# Fitting an antibody to a DUF6314 domain

The target is a DUF6314 domain-containing protein from Pseudonocardiaceae, and its binding site poses a mixed chemical problem. Aromatic and aliphatic side chains lie among basic and acidic ones, so an antibody Fv must cover nonpolar surface while accommodating charges of both signs. All structures and binding effects described here are computed, not measured.

Target sequence: MPFAITDLTAHFAGSWRLSREIVATDGEPIGTADGEAVFTVEDGVLVYRETGRMRLGAYTGPMSRTLRYHPAGGGRAAVHFDHGGFFHDLDLSTGAWATDHPCRDDIYRGEYLVLDAGHWRQEWVVTGPAKDHVITTRFTRG

Starting antibody: VH: QVQLVQSGAEVKKPGASVKVSCKASGYNLKDFSMHWVRQAPGQGLEWMGYIYPRKGETKYNEKFKGKATMTSDTSASTAYMELSSLRSDDTAVYYCARDWFLLLDDEYWGQGTTVTVSS VL: DIVMTQSPSTLSASVGDRVTITCKASQSIKNNLAWYQQKPGKAPKLLISDNNILMSGVPSRFSGSGSGTEFTLTISSLQPDDFATYFCQQQYNDTTTFGQGTKLEIK

Here is the predicted structure of the unmutated complex.
Amino acid sequence: MPFAITDLTAHFAGSWRLSREIVATDGEPIGTADGEAVFTVEDGVLVYRETGRMRLGAYTGPMSRTLRYHPAGGGRAAVHFDHGGFFHDLDLSTGAWATDHPCRDDIYRGEYLVLDAGHWRQEWVVTGPAKDHVITTRFTRG
Amino acid sequence: QVQLVQSGAEVKKPGASVKVSCKASGYNLKDFSMHWVRQAPGQGLEWMGYIYPRKGETKYNEKFKGKATMTSDTSASTAYMELSSLRSDDTAVYYCARDWFLLLDDEYWGQGTTVTVSS
Amino acid sequence: DIVMTQSPSTLSASVGDRVTITCKASQSIKNNLAWYQQKPGKAPKLLISDNNILMSGVPSRFSGSGSGTEFTLTISSLQPDDFATYFCQQQYNDTTTFGQGTKLEIK
């Protein structure tokens, strides 16, 4: 059962451990990642910063990414890339949200699920002529 | 670390063919599309097409349809691009490049393969 | 084919300058534009995708703006490492085409 969010910043601020799996849409494994995600409040914006290590076939190396969640009240936000471009909308009022982002010839379909105060996940299904990936990221507070 | 290593320089006569290889390491070749781009001397970049081995998909720039053939051997972790009926204006550096993936990874390029077509 | 036209063809600038490079598409490509950097003898490097998504490891002084038919790459404070040739690429359709390039030279 989804965990409803009434204050996005209060729920997400702080540190989360992340675990990521990348598989093909037929279930074949492609890669994994492990790391940390930190949400900090900067000038009214909830800034998401992830760091960690990614394993993709024989590749093992660092990963990092920054996103900016612009709160719009309650469980709502507009999510932007680090340098300002819009990524997707977000409304976690019920604890679950589905969205998408077109990118070139591909479509990224995202789902958020908040499980409780210390656990949430994202799933991105990426389809296109040259892509067929499912990216699942699980977050645990700590 | 992801690496794309291409075959060495080629000198060919008009009418011949050439097959450029691109050996991938640090990931499974099957899982990402591989693009080919050429650059004639003193010129800009020209996208030729891609192969996506997992789906068995190829797509060619219309200019190169019937001239270029893109294949892969996933057991050898190698992508190939073959040009037929070479002409002097096919003289260029040919690059392979692995497609990047939003939320995941960067684009990686091979070092380039110089193909010189001269009579 | 969607024609991509860059301006200027050559740009001379000094370290510390703010520079802009313009790319125009012959039809709307929405936000489906990439920027590449290429140094002599090297493969191109993807800097920006989808007009404004900065790739991993690319310095924050690089930014992209615009939409539809006109796009701008901006370097806010030019560094010695930034002298290179820059290409835009439309990724809106299957025939994905590059601009002719802009050579950024030291003044």

HC and LC mark the antibody's heavy and light chains, and residues without a chain label belong to the target. Numbering is sequential along each chain.

## HC Y52→N + HC L102→F

What happens when CDR-H2 loses a ring and CDR-H3 gains one?

Result: Predicted affinity falls, and the starting design remains the running best. HC Y52 lies against A130, K131 and D132 and hydrogen-bonds to D132, whereas asparagine bonds to the P129 backbone. HC F102 keeps F81 and Y108 as neighbours and trades H101 for F87, but its backbone hydrogen bond to Y108 is lost. Either change could be responsible.

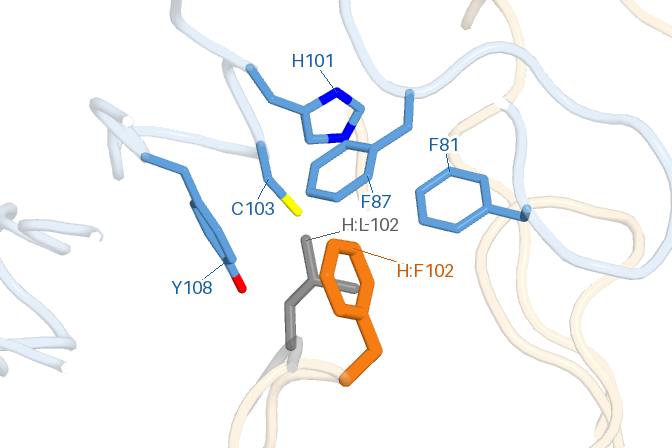
HC L102→F is shown with F81, F87, H101, C103 and Y108, with the old side chain gray, the new one orange and target residues blue. The close-ups each come from a single predicted structure, whose polar contacts are dashed; a bond that most other predictions lack is treated as absent in the text.

## HC Y52→N + HC R54→V

How does the same asparagine fare beside a valine in CDR-H2?

Result: This variant is predicted to bind more weakly and is set aside. HC N52 only grazes the target. HC R54 rests against A24, E28 and D132 and forms salt bridges with D26 and E28, while valine makes no lasting contact. Losing a positive charge beside this acidic patch plausibly hurts, though the pairing does not isolate it.

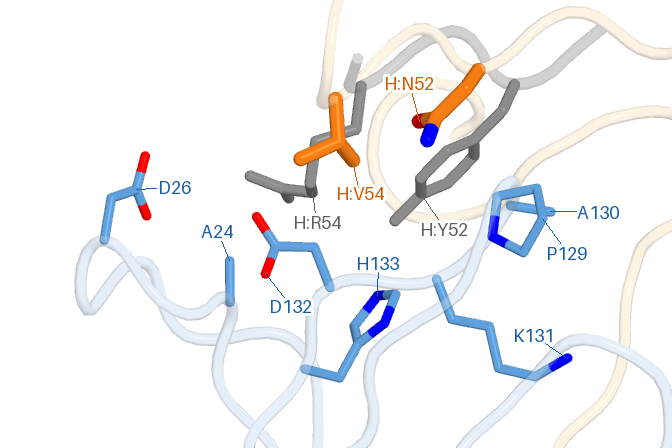
HC Y52→N + HC R54→V is shown with A24, D26 and the stretch from P129 to H133.

## HC D31→E + LC N32→D

What comes of lengthening an acid in CDR-H1 and adding one to CDR-L1?

Result: The calculation disfavors the pair, so neither change is kept. HC E31 still touches I30, but loses the backbone hydrogen bond to H133 and brings its charge near E28, which may repel it. LC N32 brushes R104, yet aspartate there finds no steady partner despite its complementary charge.

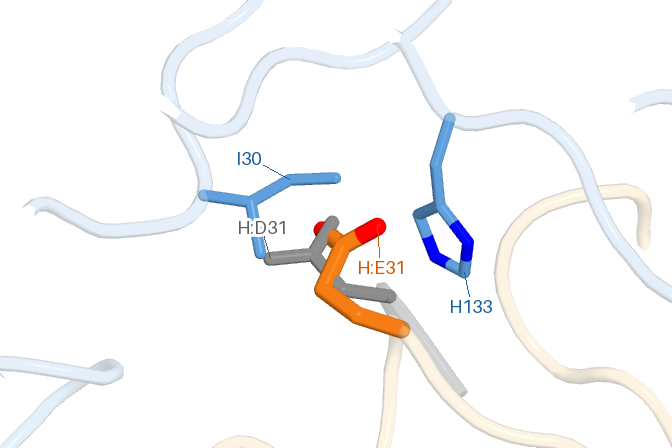
HC D31→E is shown with I30 and H133.

## HC R54→Y + HC W100→Q

What if tyrosine replaces the CDR-H2 arginine and glutamine replaces the CDR-H3 tryptophan?

Result: Predicted affinity falls sharply, and the starting design stays. The changes remove the HC R54 charge that pairs with D26 and E28, along with the HC W100 ring that covers C103 and R104. The variant cannot be placed reliably on the target, so its contacts are unknown and blaming either loss is an inference.

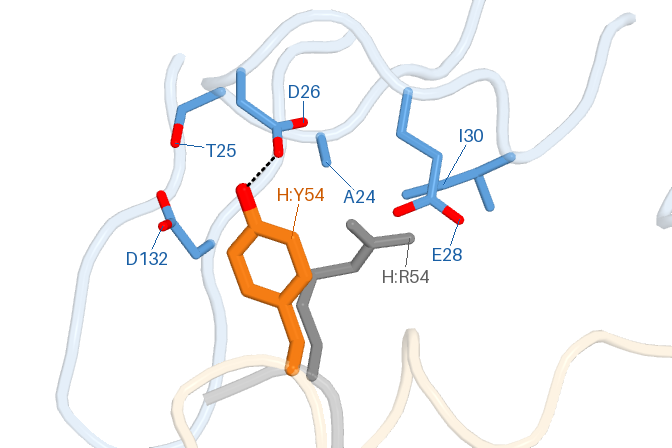
HC R54→Y is shown with A24, T25, D26, E28, I30 and D132.

## LC D94→G

What does removing an acidic side chain from CDR-L3 do?

Result: The variant is predicted to bind more tightly and becomes the running best. LC D94 sits near the similarly charged D105, while glycine makes no persistent contact in this model. Relief of repulsion is the likely reason, although backbone flexibility may contribute. Elsewhere, LC N52 meets G85 and LC S60 meets H83, while HC K55 loses a hydrogen bond to the K131 backbone.

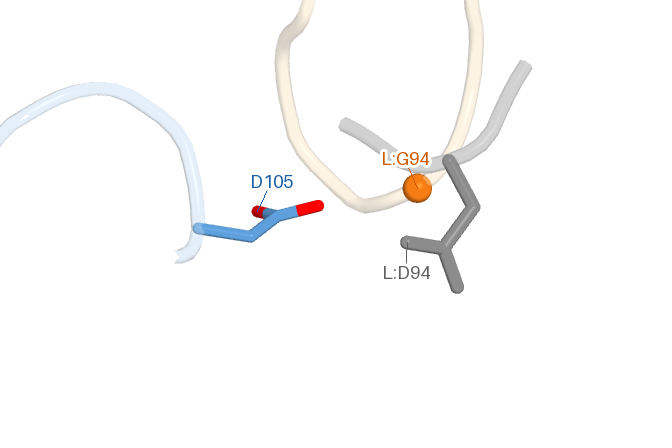
LC D94→G is shown with D105.

## LC Q91→E + LC Y92→H

With LC G94 in place, how do glutamate and histidine suit the same loop?

Result: Predicted affinity rises, and both changes join the running best. LC Q91 already leans against R104, and the similarly shaped glutamate keeps that contact and adds a salt bridge. This may outweigh its closeness to the acidic D105. LC H92 just reaches D105, whereas tyrosine has no steady contact. The salt bridge is an appealing explanation, but neither change is tested alone.

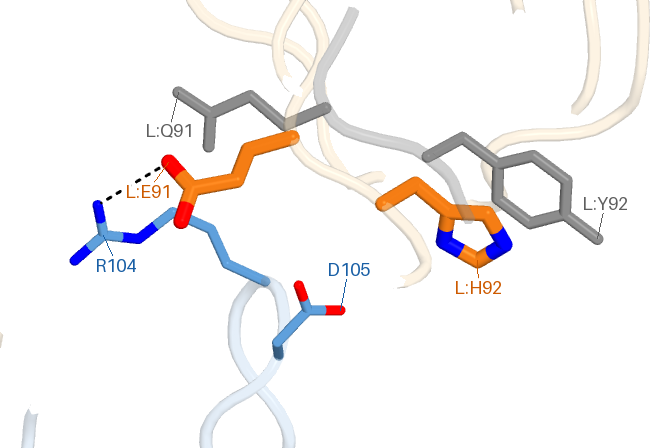
LC Q91→E + LC Y92→H is shown with R104 and D105.

## HC S33→A

Does this CDR-H1 hydroxyl matter?

Result: The change is predicted to be neutral and is not carried forward. Serine and alanine both make only glancing contact with A130. The hydrogen bond from HC Y52 to D132 disappears, which suggests that this bond alone contributes little.

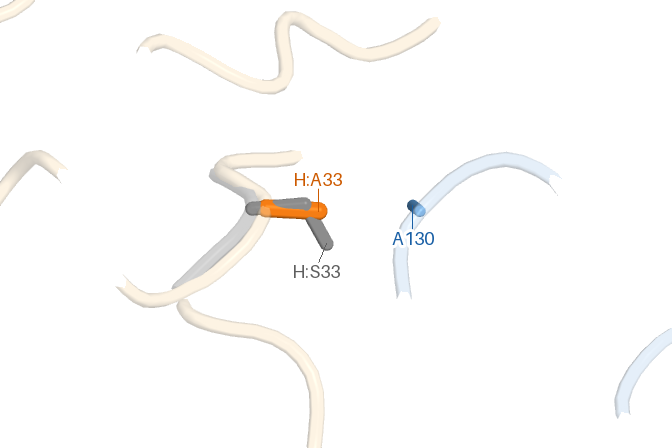
HC S33→A is shown with A130.

## HC F101→Y + LC D50→F

What follows from adding a hydroxyl in CDR-H3 and swapping an acid for a ring in CDR-L2?

Result: The combination is predicted to be deleterious, leaving the running best unchanged. HC Y101 keeps the phenylalanine's contacts with K131 and H133 and hydrogen-bonds to H133, but leaves V126. LC F50 extends the aspartate's contact with C103 to H101 and P102. These mostly added contacts do not explain the outcome.

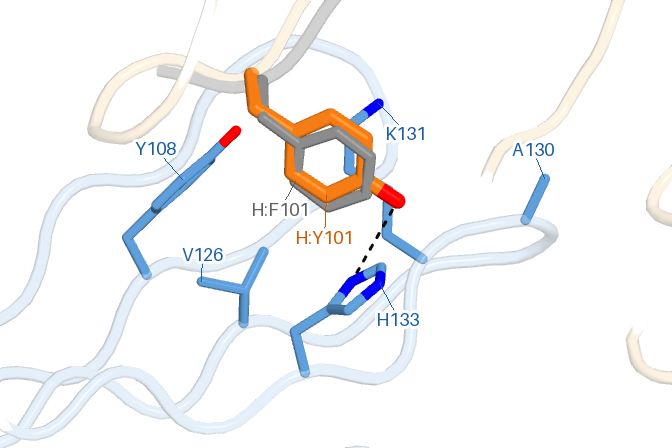
HC F101→Y is shown with Y108, V126, A130, K131 and H133.

## HC D99→G

What does removing an acidic side chain from CDR-H3 do?

Result: The variant is predicted to bind far more weakly and is dropped. HC D99 forms salt bridges with R104 and K131, which glycine cannot supply. No dependable bound arrangement emerges for the variant, so the inference is tentative: this aspartate probably anchors the loop between the basic side chains.

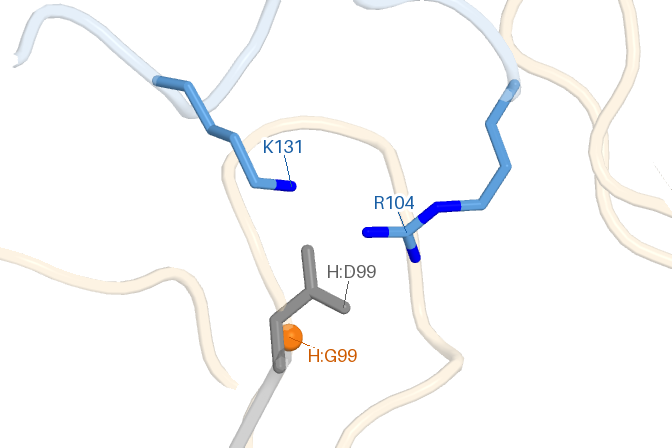
HC D99→G is shown with R104 and K131, with the variant laid onto the earlier design's pose.

## HC Y50→W + HC L103→E

How does the site receive a larger ring in CDR-H2 and a glutamate in CDR-H3?

Result: The pair is strongly disfavored by the calculation and is not kept. HC L103 nestles among R65, F87, Y108 and W124, with a backbone hydrogen bond to R65. Glutamate gives these up and touches F81 instead, plausibly because a charge is costly to bury among aromatic rings. HC W50 adds P129 to the existing A130 contact, while HC D99 loses its salt bridge to R104. The separate effect of each change is unknown.

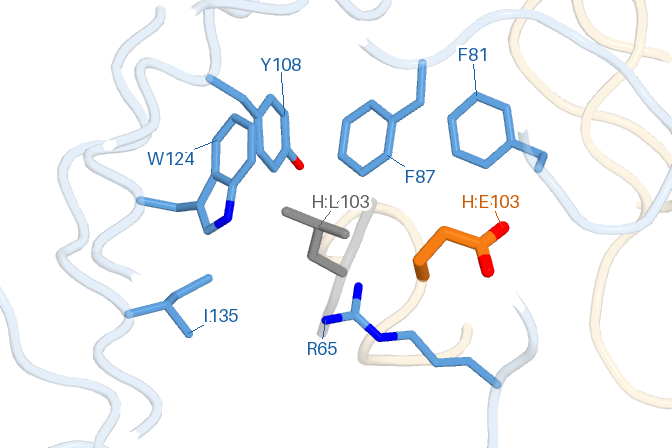
HC L103→E is shown with R65, F81, F87, Y108, W124 and I135.

## LC N52→Y

What does a bulkier side chain do at this CDR-L2 position?

Result: Predicted affinity is about the same, so the running best retains asparagine. Tyrosine turns a faint touch on G85 into fuller contact, and the heavy chain gains contacts with L56 and Y59. Here a longer list of contacts brings no evident benefit.

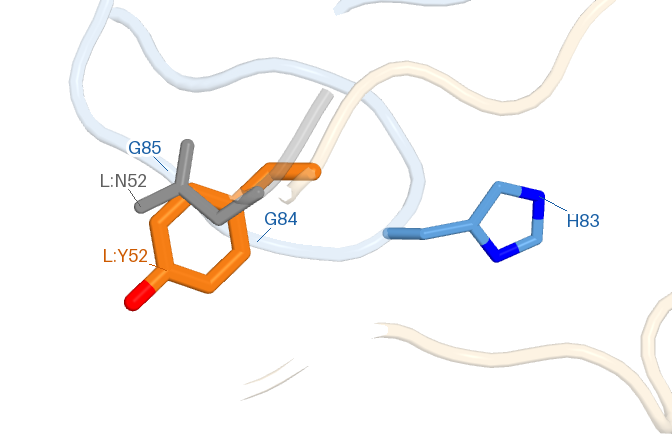
LC N52→Y is shown with H83, G84 and G85.

## HC W100→Y + HC F101→D

What if neighbouring CDR-H3 aromatics become tyrosine and aspartate?

Result: The pair is predicted to be beneficial and enters the running best. HC Y100 loses the tryptophan's contact with C103 but keeps its packing and backbone hydrogen bond with R104. It adds a further hydrogen bond to R104 and a backbone bond to K131. HC D101 gives up the phenylalanine's packing against V126 and H133, stays beside K131 and hydrogen-bonds to Y108 and H133.

The polar groups of Y108 and H133 may compensate the carboxylate for leaving water. Elsewhere, HC K55 gains a salt bridge with D132, the HC L102 backbone bonds to R65, and HC L103 reaches I135. The credit belongs to the pair.

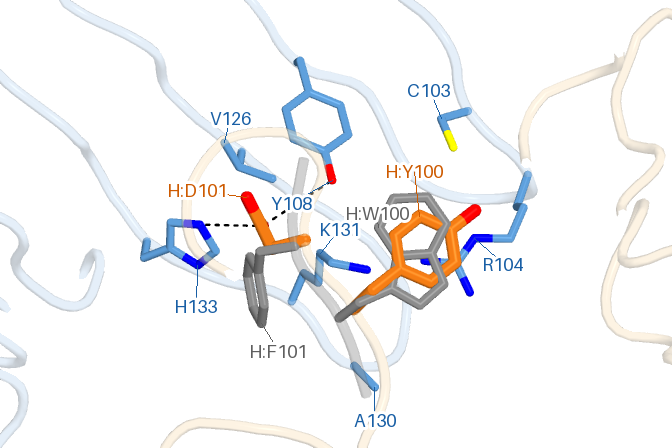
HC W100→Y + HC F101→D is shown with C103, R104, Y108, V126, A130, K131 and H133.

## LC N93→S

How does a smaller polar side chain fare in CDR-L3?

Result: The calculation shows no clear preference, and LC N93 stays. Both residues hydrogen-bond to D105 through their backbone, which probably explains why the swap matters little.

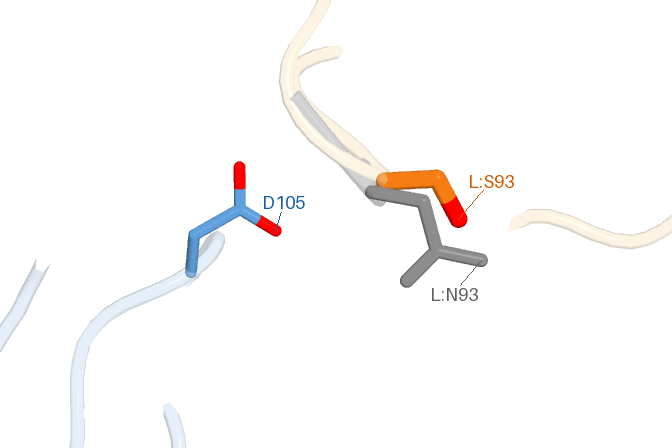
LC N93→S is shown with D105.

## HC Y100→D

How does an acid compare with a ring next to R104?

Result: Weaker binding is predicted, so the running best keeps HC Y100. Aspartate forms a salt bridge with R104 and retains the backbone bond to K131, but loses the tyrosine's packing and hydrogen bonds with R104. LC D50 also pairs with R104, leaving H101 and C103, and HC L102 loses its backbone bond to R65. The new charge pairs apparently cannot replace the arrangement that the ring supports.

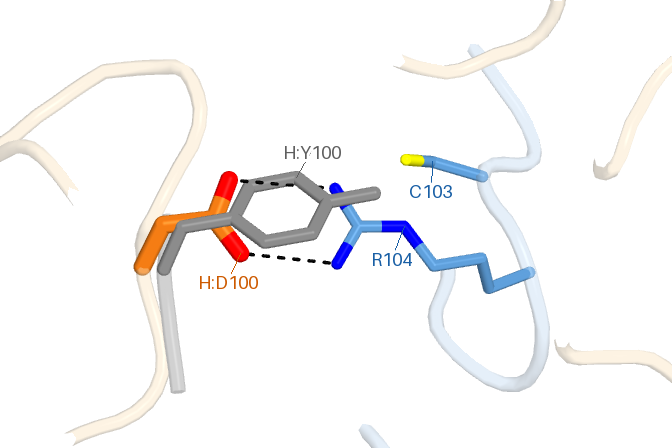
HC Y100→D is shown with C103 and R104.

## The overall best design

The overall best carries HC W100→Y + HC F101→D + LC Q91→E + LC Y92→H + LC D94→G. It is predicted to bind far more tightly than the start, and its interface is modelled with confidence.

Final antibody: VH: QVQLVQSGAEVKKPGASVKVSCKASGYNLKDFSMHWVRQAPGQGLEWMGYIYPRKGETKYNEKFKGKATMTSDTSASTAYMELSSLRSDDTAVYYCARDYDLLLDDEYWGQGTTVTVSS VL: DIVMTQSPSTLSASVGDRVTITCKASQSIKNNLAWYQQKPGKAPKLLISDNNILMSGVPSRFSGSGSGTEFTLTISSLQPDDFATYFCQQEHNGTTTFGQGTKLEIK

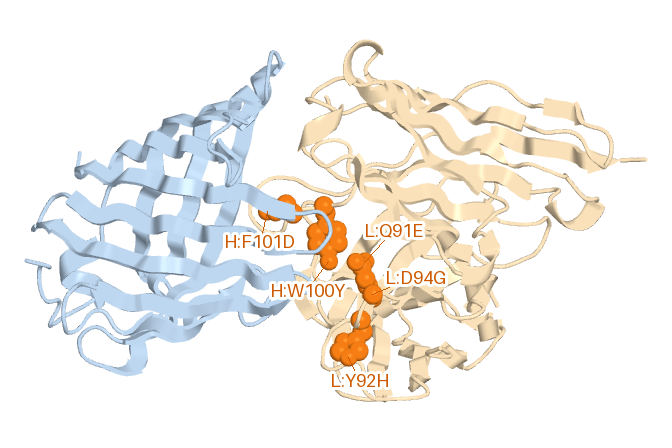
The whole final complex is shown with the target pale blue, the antibody pale orange and side chains that differ from the start as orange spheres.

## What does this target want from a binder?

The predictions favor an interface centred on CDR-H3. They call for an acid at HC 99 to bridge R104 and K131, and an aromatic ring at HC 100 against R104, best as tyrosine paired with an HC 101 aspartate that bonds to Y108 and H133. Leucines at HC 102 to 104 cover the surface formed by I22, F87, Y108, W124 and I135, although none is tested alone.

Around this core, the favored design keeps HC Y52 against A130 and basic side chains at HC 54 and 55, facing E28 and D132. In CDR-L3, it has glutamate at LC 91 reaching R104, accompanied by LC H92, and glycine at LC 94 beside D105.

The predictions argue against removing the HC 99 acid, trading the HC 100 ring for aspartate, or placing an acid near D105 without a positive partner. Paired changes also caution against a charge at HC 103, a longer acid near E28, and the loss of HC Y52 or HC R54.